# Tuning a minibinder against a clostridial nucleotidyltransferase domain

The surface covered by this 64-residue minibinder combined a hydrophobic patch on a helix, built around a phenylalanine, with acidic side chains nearby. It belonged to a polymerase beta nucleotidyltransferase domain-containing protein from Clostridia.

Target sequence: MVMPVDISHYVLGHRERVKNEDQKREKFLAEAIYKAKQIAGELPRVFPGVEVYLFGSLTTEFYELTSDIDLAIKGLREEDYFKALKIAEEIGAPISVDLVQVEYAQETLQKNIEREGVKL

Starting binder: PSLLEQLEIAFENRDPDRFQSVAYEVFRLLGEKEKAPAKARRHTERVFAIGSPVFLRAYLEYLQ

Backbone model:
Amino acid sequence: MVMPVDISHYVLGHRERVKNEDQKREKFLAEAIYKAKQIAGELPRVFPGVEVYLFGSLTTEFYELTSDIDLAIKGLREEDYFKALKIAEEIGAPISVDLVQVEYAQETLQKNIEREGVKL
Amino acid sequence: PSLLEQLEIAFENRDPDRFQSVAYEVFRLLGEKEKAPAKARRHTERVFAIGSPVFLRAYLEYLQ
């Protein structure tokens, strides 16, 4: 004989945890995109002529709460890389920023940025 | 020698493995233990790919 079990508590509890996790993910994404756009506004102001692209996990549905802001930059002089990185990291904090110069990236990464990058 | 001086020595000696180990220590001491391995690797690769003393100075300034 199987005792009836009201599973509504289990289903509702599961749905609440899923909603809370989705809300955390959406809040993180919104913050990361906001910071990425702030970086993309500041870098061309300091280094005229550069173009900034968002790529990597933040452009997909597979990002995690520990994801970096992955930015690609075109037109930045080699000697300016770490100055640009410091600016990006200060704006992005506490979210980590990865800044890739497209001109010097490995070919597979260049193709991924060209195919899937979002110009900011 | 300081960690920054050790980076200079590793660069002058064309020793990217040592450079990466020292850069890792810098980021670990700055409280970035989880990100330190990836940052040390990426920064070492860029510094040695460019290979110029001017770029090394820019990196050392970035670390300060």
């Amino acid at each position: 004989m199987v005792m009836p079990v009201d599973i509504s508590h289990y289903v509702l509890g599961h749905r609440e945890r899923v909603k809370n996790e989705d809300q955390k993910r959406e809040k993180f994404l919104a913050e990361a995109i906001y910071k990425a756009k702030q970086i993309a506004g500041e870098l061309p102001r300091v280094f005229p002529g550069v173009e900034v692209y968002l790529f990597g996990s933040l452009t997909t549905e597979f990002y995690e709460l520990t994801s970096d802001i992955d930015l690609a930059i075109k037109g930045l002089r080699e000697e300016d890389y770490f100055k640009a990185l410091k600016i990006a990291e200060e704006i992005g904090a506490p979210i980590s920023v990865d800044l890739v110069q497209v001109e010097y990236a490995q070919e597979t990464l260049q193709k991924n940025i060209e195919r899937e990058g979002v110009k900011l | 020698p300081s960690l920054l001086e050790q980076l200079e020595i590793a660069f002058e000696n064309r020793d990217p493995d040592r450079f990466q180990s020292v850069a890792y220590e810098v980021f670990r001491l700055l409280g970035e233990k989880e990100k330190a391995p990836a940052k040390a690797r990426r920064h070492t690769e860029r510094v040695f790919a460019i290979g110029s003393p001017v770029f090394l100075r820019a990196y050392l300034e970035y670390l300060q």

The binder docked through its third and fourth helices. Its His43, Val47, Phe55, Tyr59 and Tyr62 gathered around the target's Phe82, while its Lys35, Lys39 and Arg42 formed salt bridges with the target's Asp68, Glu89 and Asp98, respectively.

Every structure and every verdict on binding here was computed, not measured. Each candidate put one substitution into the template, meaning the best design so far, and was compared with it.

## 1. R46T

Replacing the binder's Arg46 with threonine gave a candidate that ranked worse. From helix 3, the arginine had rested against the target's Tyr81 and hydrogen-bonded to its Gln101. Threonine made no lasting contact, probably because it was too short to cross the gap.

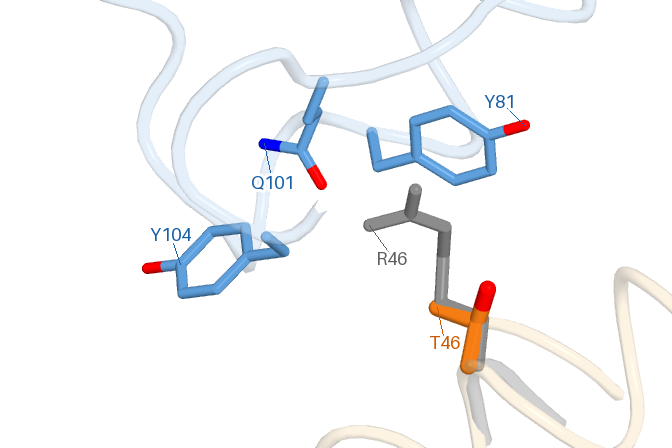
R46T near the target's Tyr81, Gln101 and Tyr104, with the old side chain in gray, the new one in orange and target residues in blue. The close-ups each come from a single predicted structure, whose polar contacts are dashed; the discussion ignores those that don't recur across predictions.

## 2. R42Y

With tyrosine in place of Arg42 on helix 3, the binder came out far behind in the prediction. The arginine had formed a salt bridge with the target's Asp98, which a neutral ring could not reproduce. No reliable bound arrangement emerged, so the lost charge was only a likely explanation.

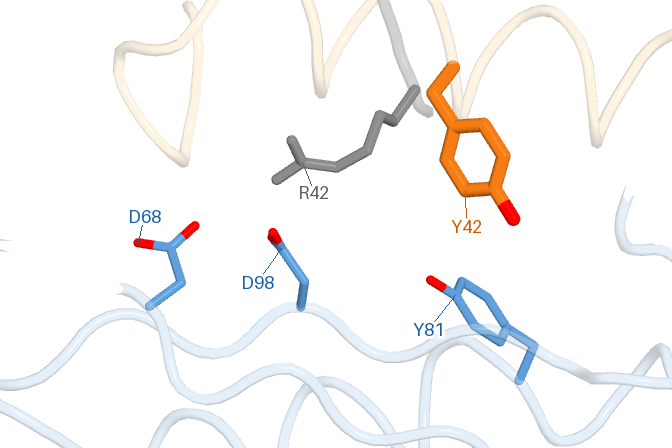
R42Y beside the target's Asp68, Tyr81 and Asp98.

## 3. R46V

Valine at binder position 46 ranked far worse, and the complex could not be modelled with confidence. Like threonine, valine is short and branched, and it presumably lacked the reach that had let arginine engage the target's Tyr81 and Gln101.

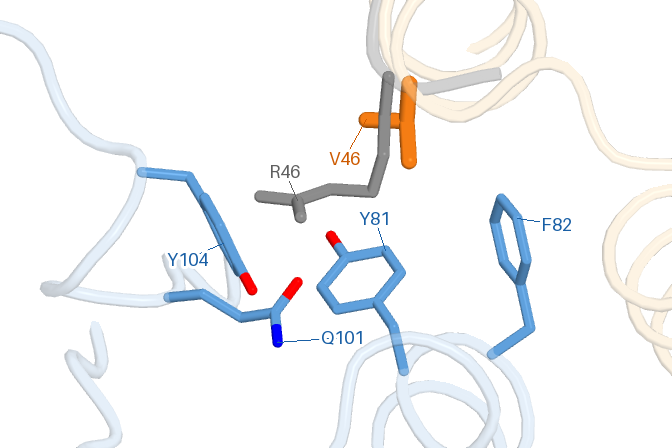
R46V with the target's Tyr81, Phe82, Gln101 and Tyr104.

## 4. Y59V

The candidate carrying Y59V on helix 4 was expected to be a much weaker binder. Tyrosine had leaned on the target's Phe82, whereas the valine version had no dependable placement. The smaller side chain may have left a hole in the hydrophobic cluster.

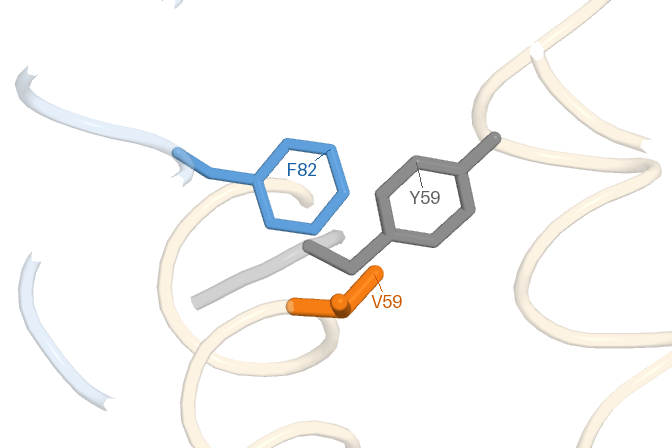
Y59V next to the target's Phe82.

## 5. H43M

Exchanging His43 on helix 3 for methionine put the binder far behind in the prediction. Histidine had lain against the target's Phe82, and with methionine the docking became uncertain. A flexible chain was perhaps a poor stand-in for a compact, polar ring.

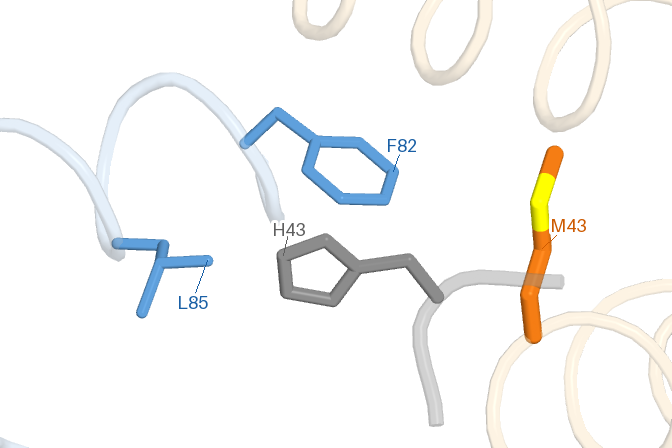
H43M alongside the target's Phe82 and Leu85.

## 6. H43V

Valine at the same position ranked worse. It still touched the target's Phe82, but the binder shifted. Its Arg42 gained a salt bridge to target Asp68, and its Arg46 traded a hydrogen bond with Gln101 for one with Tyr81 and a salt bridge to Asp98. Meanwhile, binder Lys35 and Ile50 lost their contacts with Asp68 and Glu78, respectively. The gains apparently did not cover the cost.

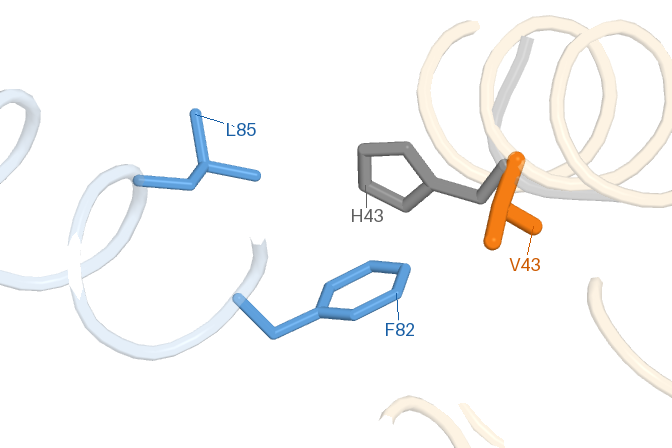
H43V with the target's Phe82 and Leu85.

## 7. H43F

Phenylalanine in place of the binder's His43 ranked far worse. Although it offered another ring to the target's Phe82, it produced no trustworthy complex. Together with methionine and valine, it suggested that histidine's size or polarity mattered more here than hydrophobicity.

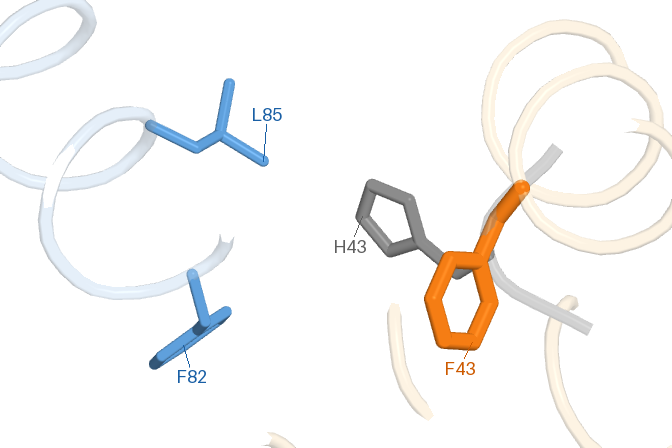
H43F near the target's Phe82 and Leu85.

## 8. Y62F

The Y62F substitution on helix 4 left the candidate far behind in the prediction. Tyr62 had nestled against the target's Phe82, Leu85, Lys86 and Glu89, with a backbone hydrogen bond involving Lys86 and another hydrogen bond to Glu89. Removing only the hydroxyl made the binding mode uncertain, which pointed to the Glu89 bond as a possible anchor.

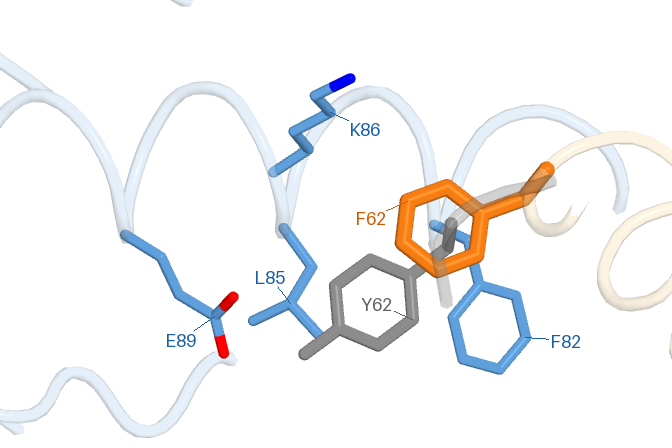
Y62F among the target's Phe82, Leu85, Lys86 and Glu89.

## 9. I50R

Changing Ile50 on helix 3 to arginine gave a candidate that ranked better and became the template. Isoleucine had merely touched the target's Glu78. Arginine formed a salt bridge with it, hydrogen-bonded to Gln101 and lay against Tyr104, plausibly a better match for this acidic, polar patch.

The binder also shifted. Its Arg46 left Gln101 to bond with Tyr81 and Asp98, its Ser52 gained a hydrogen bond to Glu78, and its Lys35 and Lys39 lost their salt bridges.

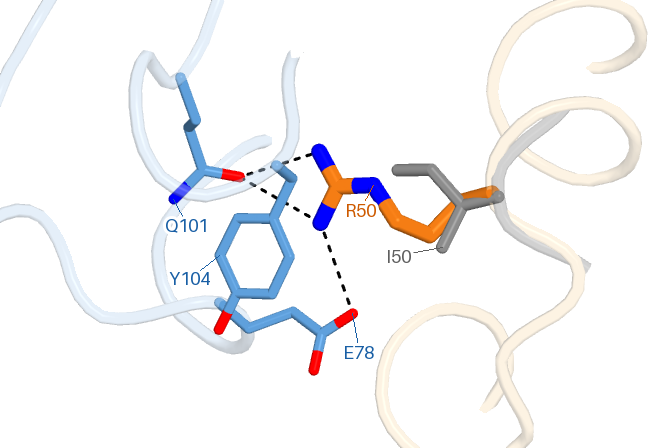
I50R near the target's Glu78, Gln101 and Tyr104, with the old binder laid onto the new pose.

## 10. Y59T

Threonine at binder position 59 ranked far worse than the new template. With the tyrosine ring that had met the target's Phe82 gone, no convincing docking was found. As with valine, a small branched side chain seemed unable to fill the space.

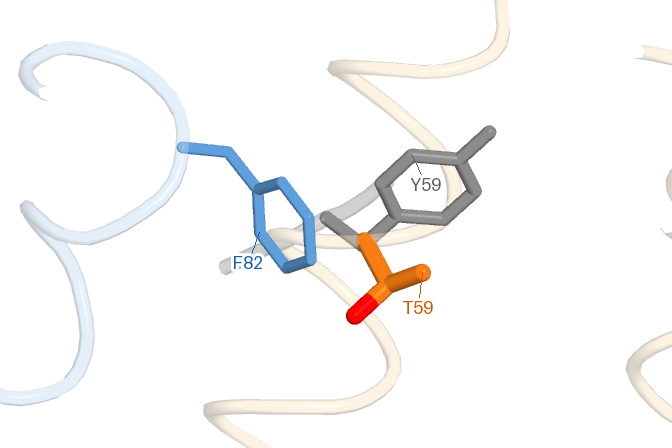
Y59T beside the target's Phe82.

## 11. F55S

A much weaker binder was expected when serine replaced Phe55 on helix 4. In the template, this ring sat against the target's Glu78, Tyr81 and Phe82. The serine candidate could not be placed reliably, probably because so much nonpolar surface had been removed.

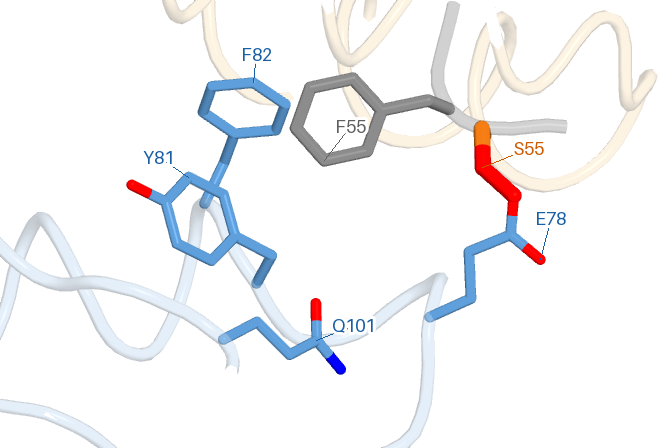
F55S with the target's Glu78, Tyr81, Phe82 and Gln101.

## 12. Y59F

Swapping the binder's Tyr59 for phenylalanine came out ahead in the prediction, and Y59F joined I50R in the template. Both rings touched the target's Phe82, so the contacts did not explain the gain. One possibility was that the hydroxyl had been costly to bury.

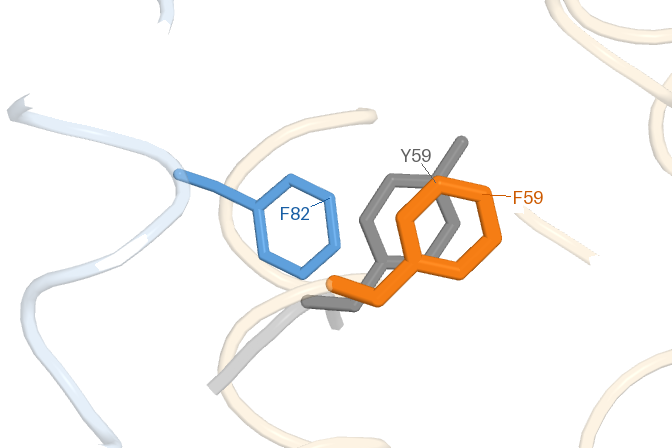
Y59F next to the target's Phe82.

## 13. R50V

Valine in place of the binder's Arg50 ranked worse. It kept contact with the target's Glu78 and Tyr104 but lost the salt bridge to Glu78 and the hydrogen bond to Gln101. Elsewhere in the binder, Lys35 and Arg46 gained polar contacts, while Val54 and Ala58 lost their packing. As with isoleucine, nonpolar contact alone appeared to offer less than arginine did.

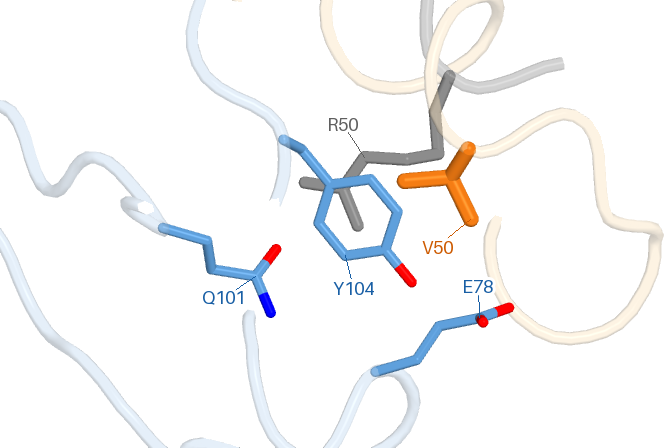
R50V near the target's Glu78, Gln101 and Tyr104.

## 14. F55N

The prediction put asparagine at binder position 55 far behind the template. Where phenylalanine had fitted against the target's Glu78, Tyr81 and Phe82, asparagine only grazed Glu78 and Phe82. The binder's Arg50 and Ser52 also lost hydrogen bonds, and new contacts from its Lys35, Val47 and Ala58 evidently could not make up for the missing ring.

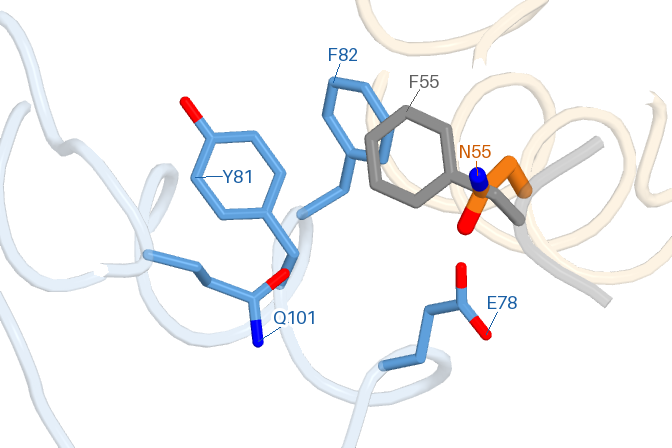
F55N among the target's Glu78, Tyr81, Phe82 and Gln101.

## 15. F59V

Turning the binder's Phe59 into valine ranked far worse. The ring had contacted the target's Phe82, and without it the model settled on no credible complex. Every small side chain tried here had fared badly, suggesting a need for aromatic bulk.

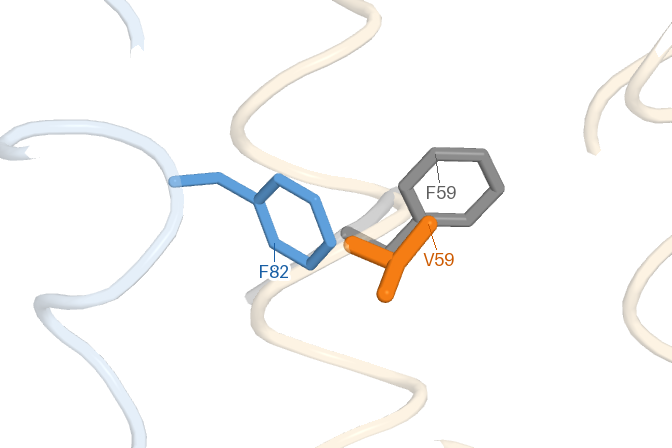
F59V alongside the target's Phe82.

## 16. A38K

With lysine replacing Ala38 on helix 3, the candidate was expected to be a stronger binder, and it became the template. Alanine had made no consistent contact, whereas lysine reached the target's Asp68 and formed a salt bridge, the likely source of the gain. The binder's Tyr62 also picked up contact with Leu85.

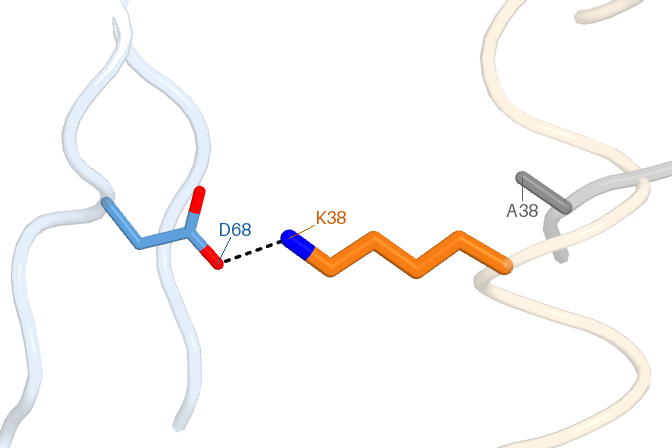
A38K beside the target's Asp68.

## 17. K39S

Serine in place of the neighbouring Lys39 came out behind in the prediction. In this template, the lysine was again paired with the target's Glu89. Short, neutral serine found no stable partner, which probably accounted for the decline. The binder's Tyr62 also lost contact with Leu85, although its Arg46 gained packing against Tyr81.

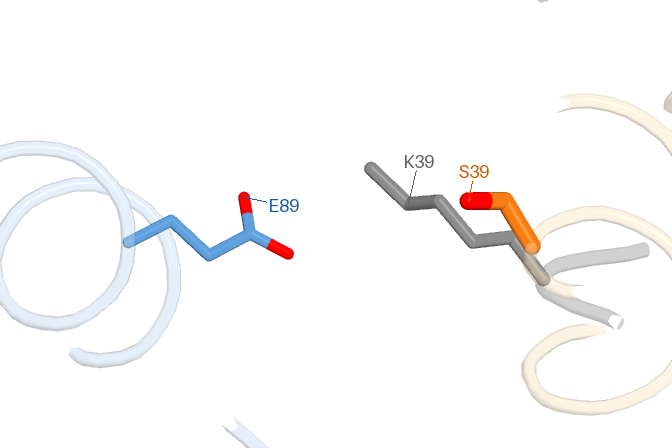
K39S near the target's Glu89.

## What the predictions favored

The best design carried A38K, I50R and Y59F. It ranked far better than the starting binder, and its interface was predicted with confidence.

Final binder: PSLLEQLEIAFENRDPDRFQSVAYEVFRLLGEKEKAPKKARRHTERVFARGSPVFLRAFLEYLQ

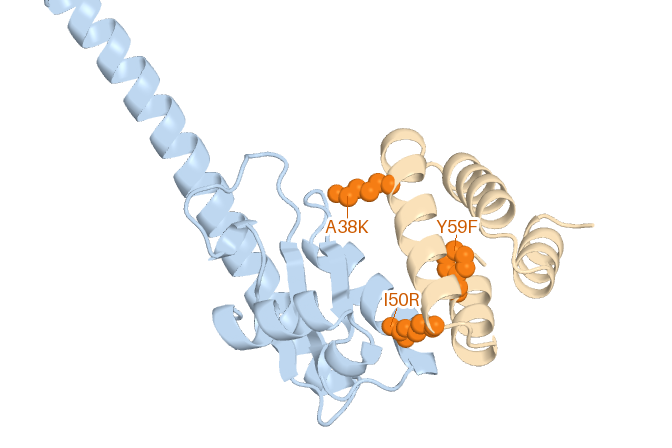
The whole final complex, with the target in pale blue, the binder in pale orange and the side chains that differ from the start as orange spheres.

The predictions favored a cluster of rings around the target's Phe82: histidine at binder position 43, phenylalanine at 55 and 59, and tyrosine at 62. The value of a hydroxyl depended on its setting. It was preferred at 62, where tyrosine bonded to the target's Glu89, and better omitted at 59.

Around that core, they favored long, positive side chains along helix 3, each facing an acidic target residue. Binder Lys38 paired with Asp68, Lys39 with Glu89, Arg42 with Asp68 and Asp98, Arg46 with Asp98, and Arg50 with Glu78. The last two arginines also supplied hydrogen bonds.

The substitutions to avoid, by these predictions, were small or polar side chains in place of the rings at 55 and 59, hydrophobic replacements for His43, loss of the hydroxyl at 62, and neutral residues in place of the lysines and arginines that reached the target's acids.